# Designing a minibinder against a DUF488 domain-containing protein

The target is a DUF488 domain-containing protein from Paeniglutamicibacter.

Target sequence: MGTFRLLRAYEPADGGYRILIDRLWPRGLSKERAALDDWAKDVAPSTELRVAFSHQTEHFSEFTDHYRHELELGSAAAGASRLLEIAEQQPDVVLLYAARDIVHNHGLVLLDFLRQAQAEVAGTMGNPGTAD

Starting binder: NNEETPESLEYYEELKKLFLEADKRYDERVALKAKGELKESDLEELESFMQKVLKKMESVLKKVPSPLIENLEKMFKDDIESFKGYREKISN

Predicted starting complex, target first:
């Protein structure tokens, strides 16, 4: 089971399986500098959600709740499942984002979601049939 | 005033639909590129559509004060610049 970590897309590449998690291509980023292995734009917050919370940083917890719902049952669910599948085959998965705000960004929400999902699978795989 | 009115909310919903349409068309172009089917005219058509939507946002804001529409315009301008960067990256 591979691990997920965040790295800002403009930082020098430092290895791993590199996946861009922004919906739009980062401004001023060349393909060579990005050094992407994948672009998972469907895992990013929907444009509807981006619009709804575009300048409401004091409402980030509300944004977080809505984005988690998109990851569980909405527009980002298939993308999240695909990222978990990639981590089954890649030991170091690097989630790349462009935003400057390291506290209020969707990458942290996604990272926590993926790590929680891995922990649930690991618990299930470690104890099959013990609580049937 | 800095508050929305029934008129400004009506415009906001209309402009948001156009924003989402541009977003859908962008996704379609990215998918076409991945399949090797993207044409220069597809890029020209999307950029033209985005510029028309932006001009409509600007026109509405001259007539109707709206913080919601102002934020939508700001975000849409950023999306236009991101698309121009994408277009330049793949134009060779």
């Amino acid at each position: 089971m591979g691990t997920f970590r965040l790295l800002r897309a403009y930082e020098p590449a430092d290895g791993g399986y590199r996946i861009l998690i922004d919906r739009l291509w980062p401004r001023g980023l060349s393909k060579e500098r990005a050094a992407l292995d994948d672009w998972a734009k469907d895992v990013a917050p929907s444009t509807e959600l981006r619009v709804a919370f575009s300048h409401q940083t004091e409402h980030f917890s509300e944004f977080t709740d809505h984005y988690r719902h998109e990851l569980e049952l909405g527009s980002a669910a298939a993308g999240a499942s695909r990222l978990l599948e990639i981590a089954e085959q890649q030991p170091d998965v690097v989630l790349l984002y462009a935003a400057r705000d390291i506290v209020h960004n969707h990458g942290l929400v996604l990272l926590d979601f993926l790590r929680q999902a891995q922990a649930e699978v690991a618990g299930t795989m470690g104890n099959p049939g013990t609580a049937d | 005033n800095n508050e929305e009115t029934p008129e400004s909310l009506e415009y906001y919903e209309e402009l948001k639909k156009l924003f989402l349409e541009a977003d859908k068309r962008y996704d379609e172009r990215v998918a076409l590129k991945a399949k090797g089917e993207l044409k220069e005219s597809d890029l020209e058509e999307l950029e033209s559509f985005m510029q028309k939507v932006l001009k409509k946002m600007e026109s509405v804001l001259k007539k109707v004060p709206s913080p919601l529409i102002e934020n939508l315009e700001k975000m849409f301008k950023d999306d236009i610049e991101s698309f121009k960067g994408y277009r330049e990256k793949i134009s060779n």

All structures here are models, and every effect on binding comes from a computed score rather than an experiment.

## Helix 1 and the far end of helix 3

What happens when the binder's first helix takes K16->E and D27->N together? Computed binding goes down sharply, and the mutant cannot be placed reliably on the target. In the parent, here the starting design, K16 rests against target V51, while D27 forms salt bridges with target R23 and K41. Losing that acid plausibly hurts, but the two changes cannot be judged separately.

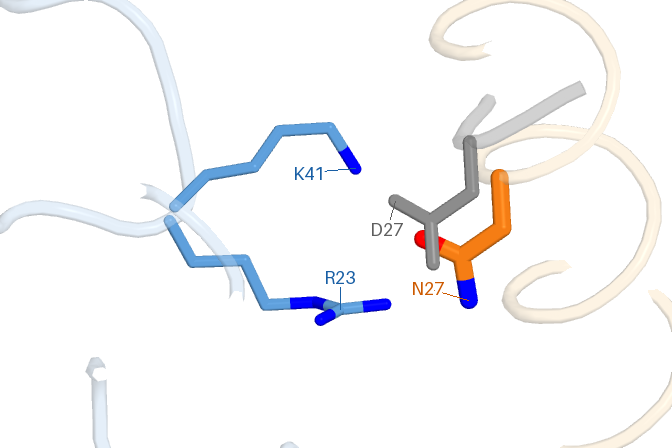
D27->N, overlaid on the parent's pose near target R23 and K41, with the old side chain gray, the new one orange and target residues blue. Here and below, any dashes link polar atoms that lie close in one sampled model; the text follows the consensus of the predictions, so the two can differ.

How does Y86->V fare in helix 3? Predicted affinity falls. The tyrosine only grazes target W25 and W39; valine packs against W25 alone, and binder N71 loses its hydrogen bond to target H55. Valine may be too short to serve this pair of tryptophans.

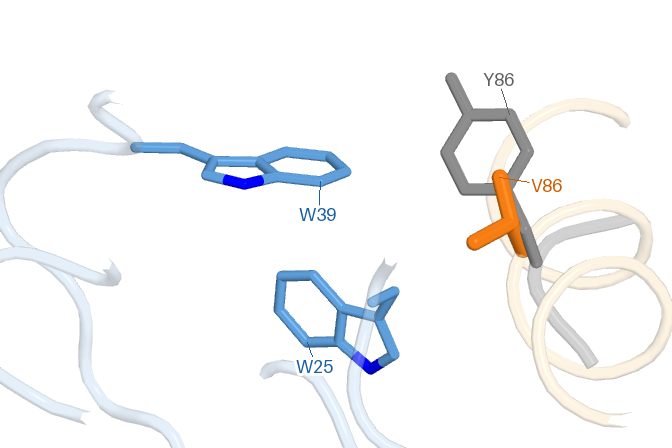
Y86->V beside target W25 and W39.

What about F19->P in helix 1? The mutant is far inferior by the score, with no dependable binding pose. F19 lies against target T47 and V51. Proline removes that ring and lacks the backbone NH a helix needs, so both packing and helix shape probably suffer.

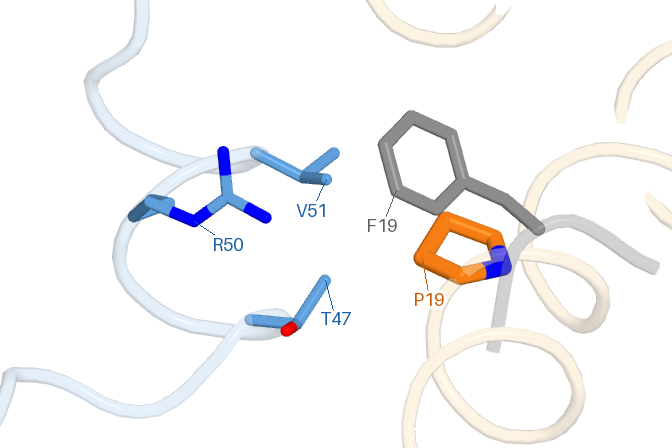
F19->P, overlaid on the parent's pose near target T47, R50 and V51.

And Y86->F? Computed binding goes up, and this mutant becomes the parent. Where tyrosine only brushed the target's tryptophans, phenylalanine packs against W39, suggesting that the ring settles better without its hydroxyl. Elsewhere, binder N71 moves its hydrogen bond from target H55 to S54, and binder Y26 leaves target L24.

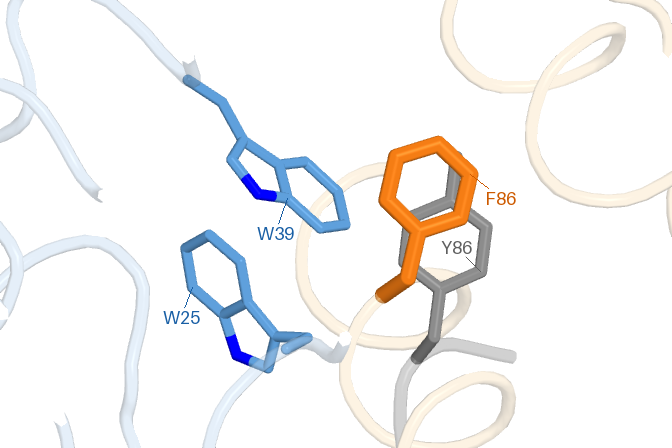
Y86->F beside target W25 and W39.

One helical turn along, what does K89->W do? Predicted affinity rises greatly, and the change is carried forward. Lysine already touches target W25 and K31; tryptophan keeps both and adds L36 and W39. Its broad ring likely covers this largely hydrophobic patch better than a thin, charged chain can.

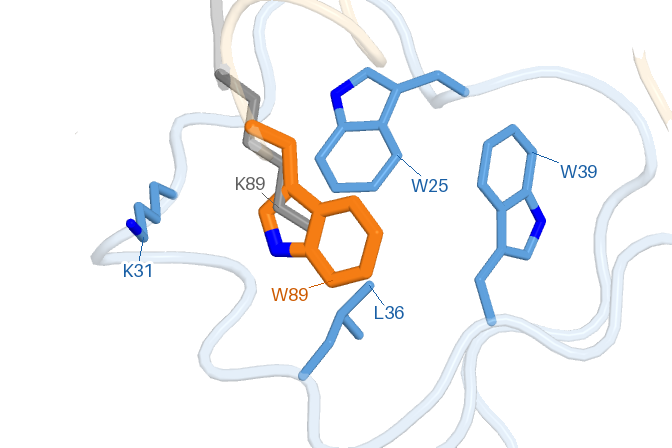
K89->W among target W25, K31, L36 and W39.

## The center of the interface, around target R23 and L24

How does the binder respond to D79->Y in helix 3? Computed binding goes down. Aspartate packs against target L24 and forms a salt bridge with R50; tyrosine keeps L24 and trades the bridge for packing and a hydrogen bond at T47. Meanwhile, binder D23 loses its bridge to target K41 and sits near the like-charged E48, and binder Y26 and V30 leave target W39. The new ring seems to unsettle helix 1.

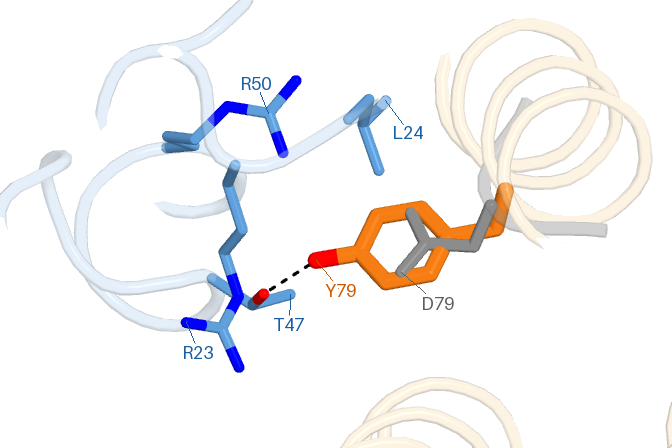
D79->Y with target R23, L24, T47 and R50.

What follows from S82->F? This mutant is inferior by the score. Serine touches target L24 and W25 and hydrogen-bonds to the W25 backbone, whereas phenylalanine lies against L24 and R27 and cannot make that bond. Binder Y26 picks it up and binder E81 gains a bridge to target R27, but Y26 leaves target W39 and K41, and binder D23 also loses K41. A small polar residue apparently fits better.

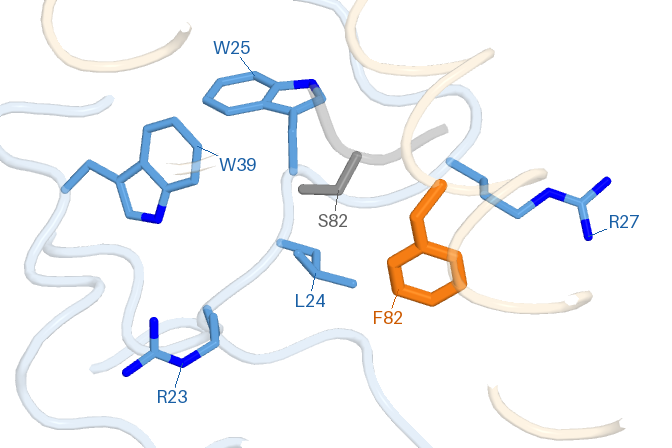
S82->F with target R23, L24, W25, R27 and W39.

Back in helix 1, what is the effect of D27->F? Predicted affinity falls steeply. Salt bridges to target R23 and K41 give way to simple packing on R23, and binder D23 loses its own bridge to K41. This single change supports the inference that these positive charges need an acidic partner at 27.

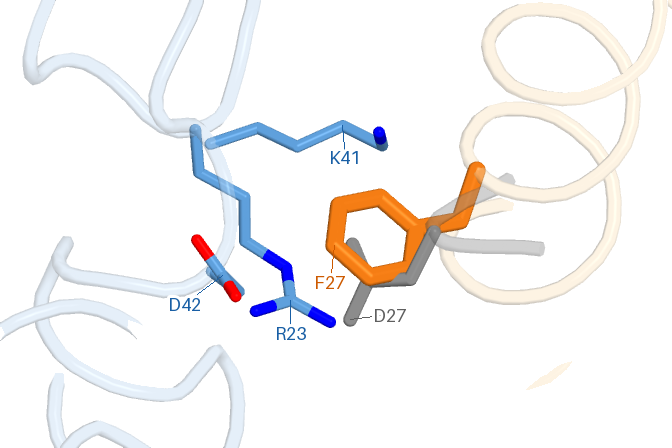
D27->F near target R23, K41 and D42.

Suppose Y26->F and D79->Y arrive together? The mutant is superior by the score and becomes the parent. F26 packs against target W39 and K41, as Y26 did. Y79 gives up the aspartate's salt bridge but packs against target R23, L24 and T47 and hydrogen-bonds to T47 and R50, while binder F19 leaves target V51.

D79->Y alone lowered computed binding on the same parent, so Y26->F makes the difference in this setting, perhaps by letting the new ring fit. Whether it would help alone is untested.

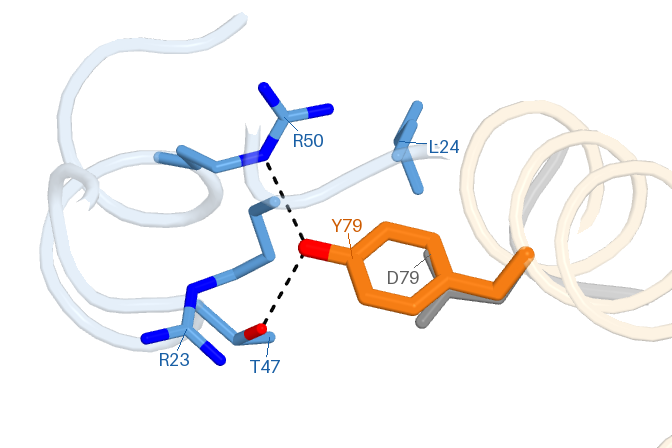
D79->Y, made alongside Y26->F, with target R23, L24, T47 and R50.

What does lengthening an acid, D23->E, do in helix 1? Computed binding goes down by a large margin. Both side chains form salt bridges with target R23 and K41, and both pack against and hydrogen-bond to T47. The contacts do not explain the drop, though glutamate's extra length and flexibility may carry a cost.

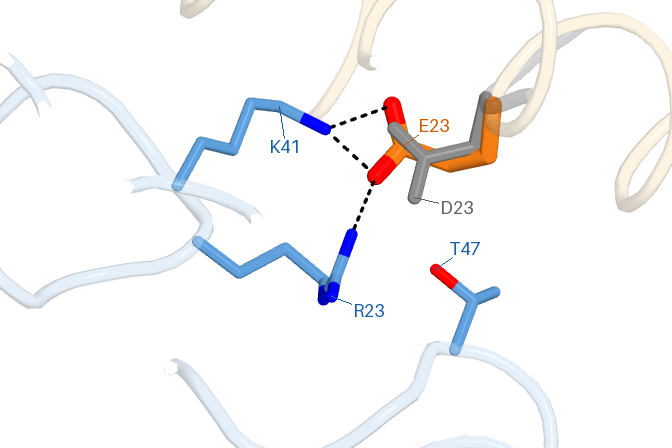
D23->E with target R23, K41 and T47.

## Helix 3, from target V51 to W39

How much does L72->V matter? Predicted affinity holds about level, and the parent stays. Leucine touches target V51, while the shorter valine has no lasting target contact. Binder F19 regains V51, which may compensate.

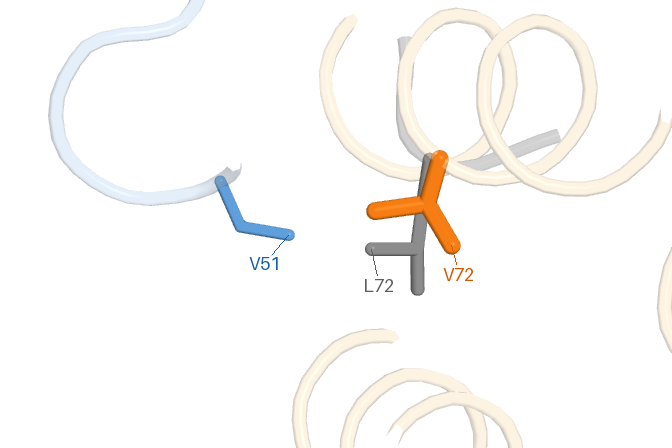
L72->V near target V51.

What happens with Y79->F, which removes a hydroxyl? Computed binding goes down. Tyrosine's hydrogen bonds to target T47 and R50 disappear, and a ring that packed against R23, L24 and T47 now only skims L24. Binder V30 also loses target W39 and K41. The hydroxyl probably anchors the ring.

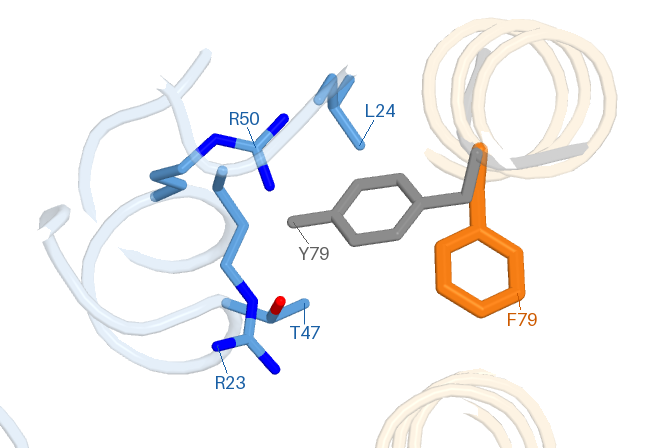
Y79->F with target R23, L24, T47 and R50.

And a larger residue near the interface's edge, L72->Y? The mutant is markedly inferior by the score. Tyrosine touches target V51 as leucine does, but binder Y79 loses its packing on target T47 and its hydrogen bond to R50, and binder V30 leaves target K41. Since valine is tolerated here, the bulk may be displacing more valuable contacts.

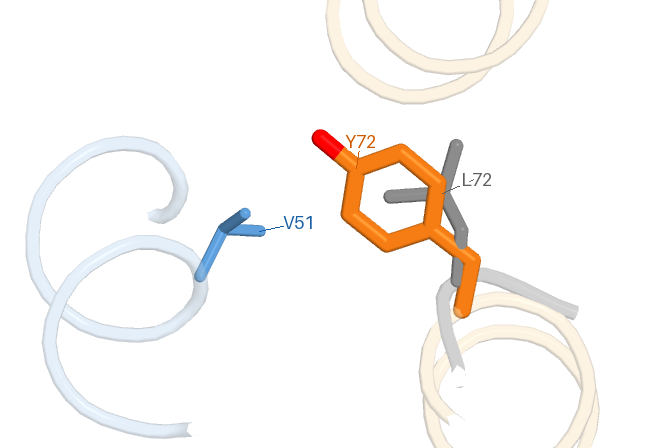
L72->Y near target V51.

In the current parent, what comes of the reversal F86->Y? Predicted affinity falls a long way. Either ring packs against target W39, and binder W89 even gains a backbone hydrogen bond to target K31. However, binder V30 loses target W39 and K41, and binder Y79 loses target R23. The hydroxyl seems to disturb the surrounding fit, consistent with the earlier gain on removing it.

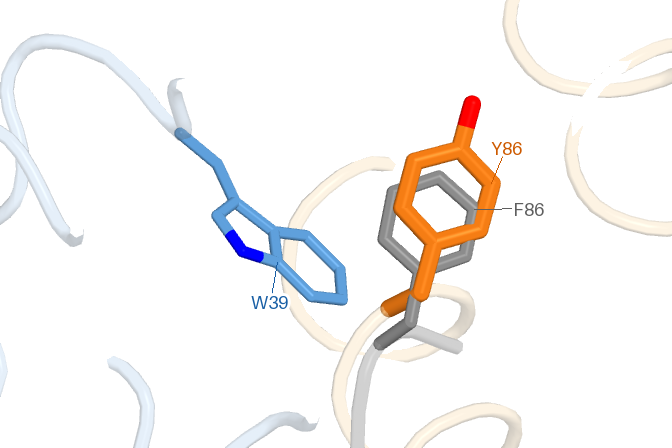
F86->Y beside target W39.

## Charged contacts and helix 2

What if the binder takes D23->A and D78->F at once? Computed binding goes down drastically, and no trustworthy pose emerges. In the parent, D23 engages target R23, K41 and T47, while D78, in helix 3, forms a salt bridge with target R27. Losing these charge pairs is a likely cause, although neither change's share is known.

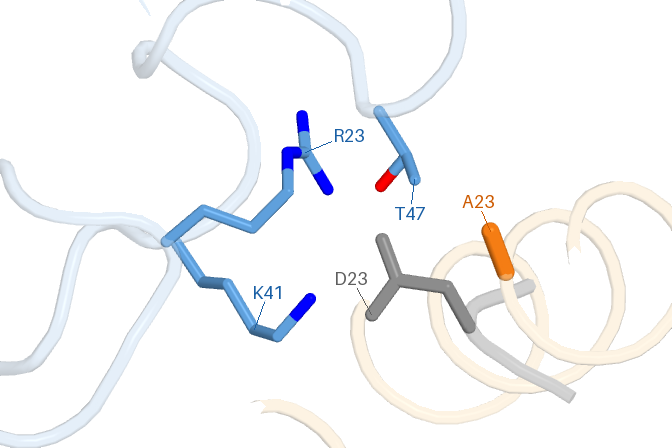
D23->A near target R23, K41 and T47.

What does V53->T do in helix 2? Predicted affinity is essentially unchanged, so the parent is kept. Neither residue makes sustained contact with the target, and their similar shapes probably leave the fold undisturbed.

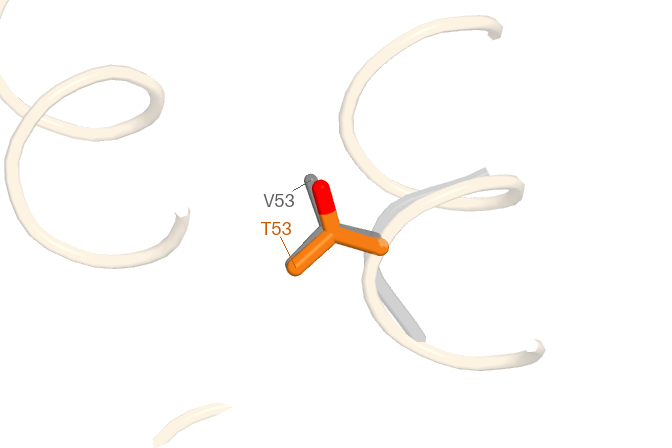
V53->T, with no target residue close enough to be drawn.

## What the target wants

The best design overall carries Y26->F, D79->Y, Y86->F and K89->W. It has a confidently modelled interface and is far superior to the start by the score.

Final binder: NNEETPESLEYYEELKKLFLEADKRFDERVALKAKGELKESDLEELESFMQKVLKKMESVLKKVPSPLIENLEKMFKDYIESFKGFREWISN

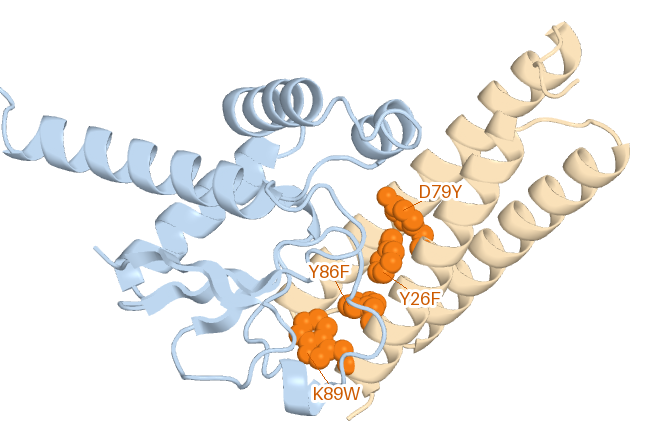
The whole final complex, with the target pale blue, the binder pale orange and side chains that differ from the start as orange spheres.

The predictions favor aspartates at binder positions 23 and 27, facing target R23 and K41. They favor hydrophobic cover for the target's tryptophan patch: W89 across W25, K31, L36 and W39, with F86, F26 and V30 against W39. At 79 they prefer tyrosine, hydrogen-bonding to target T47 and R50, though its benefit appears only alongside F26. At 82 they prefer a small serine that reaches the target's W25 backbone.

Binder F19, L20 and M75 pack along the target helix from T47 to V51, and binder D78 pairs with target R27, though their individual worth is less well established. Position 72 accepts leucine or valine.

The predictions argue against proline at 19, a longer acid at 23, loss of the charge at 27, aromatic bulk at 72 or 82, and valine or tyrosine at 86. A hydroxyl is favored at 79 and disfavored at 86, so each ring has to be matched to its own surroundings.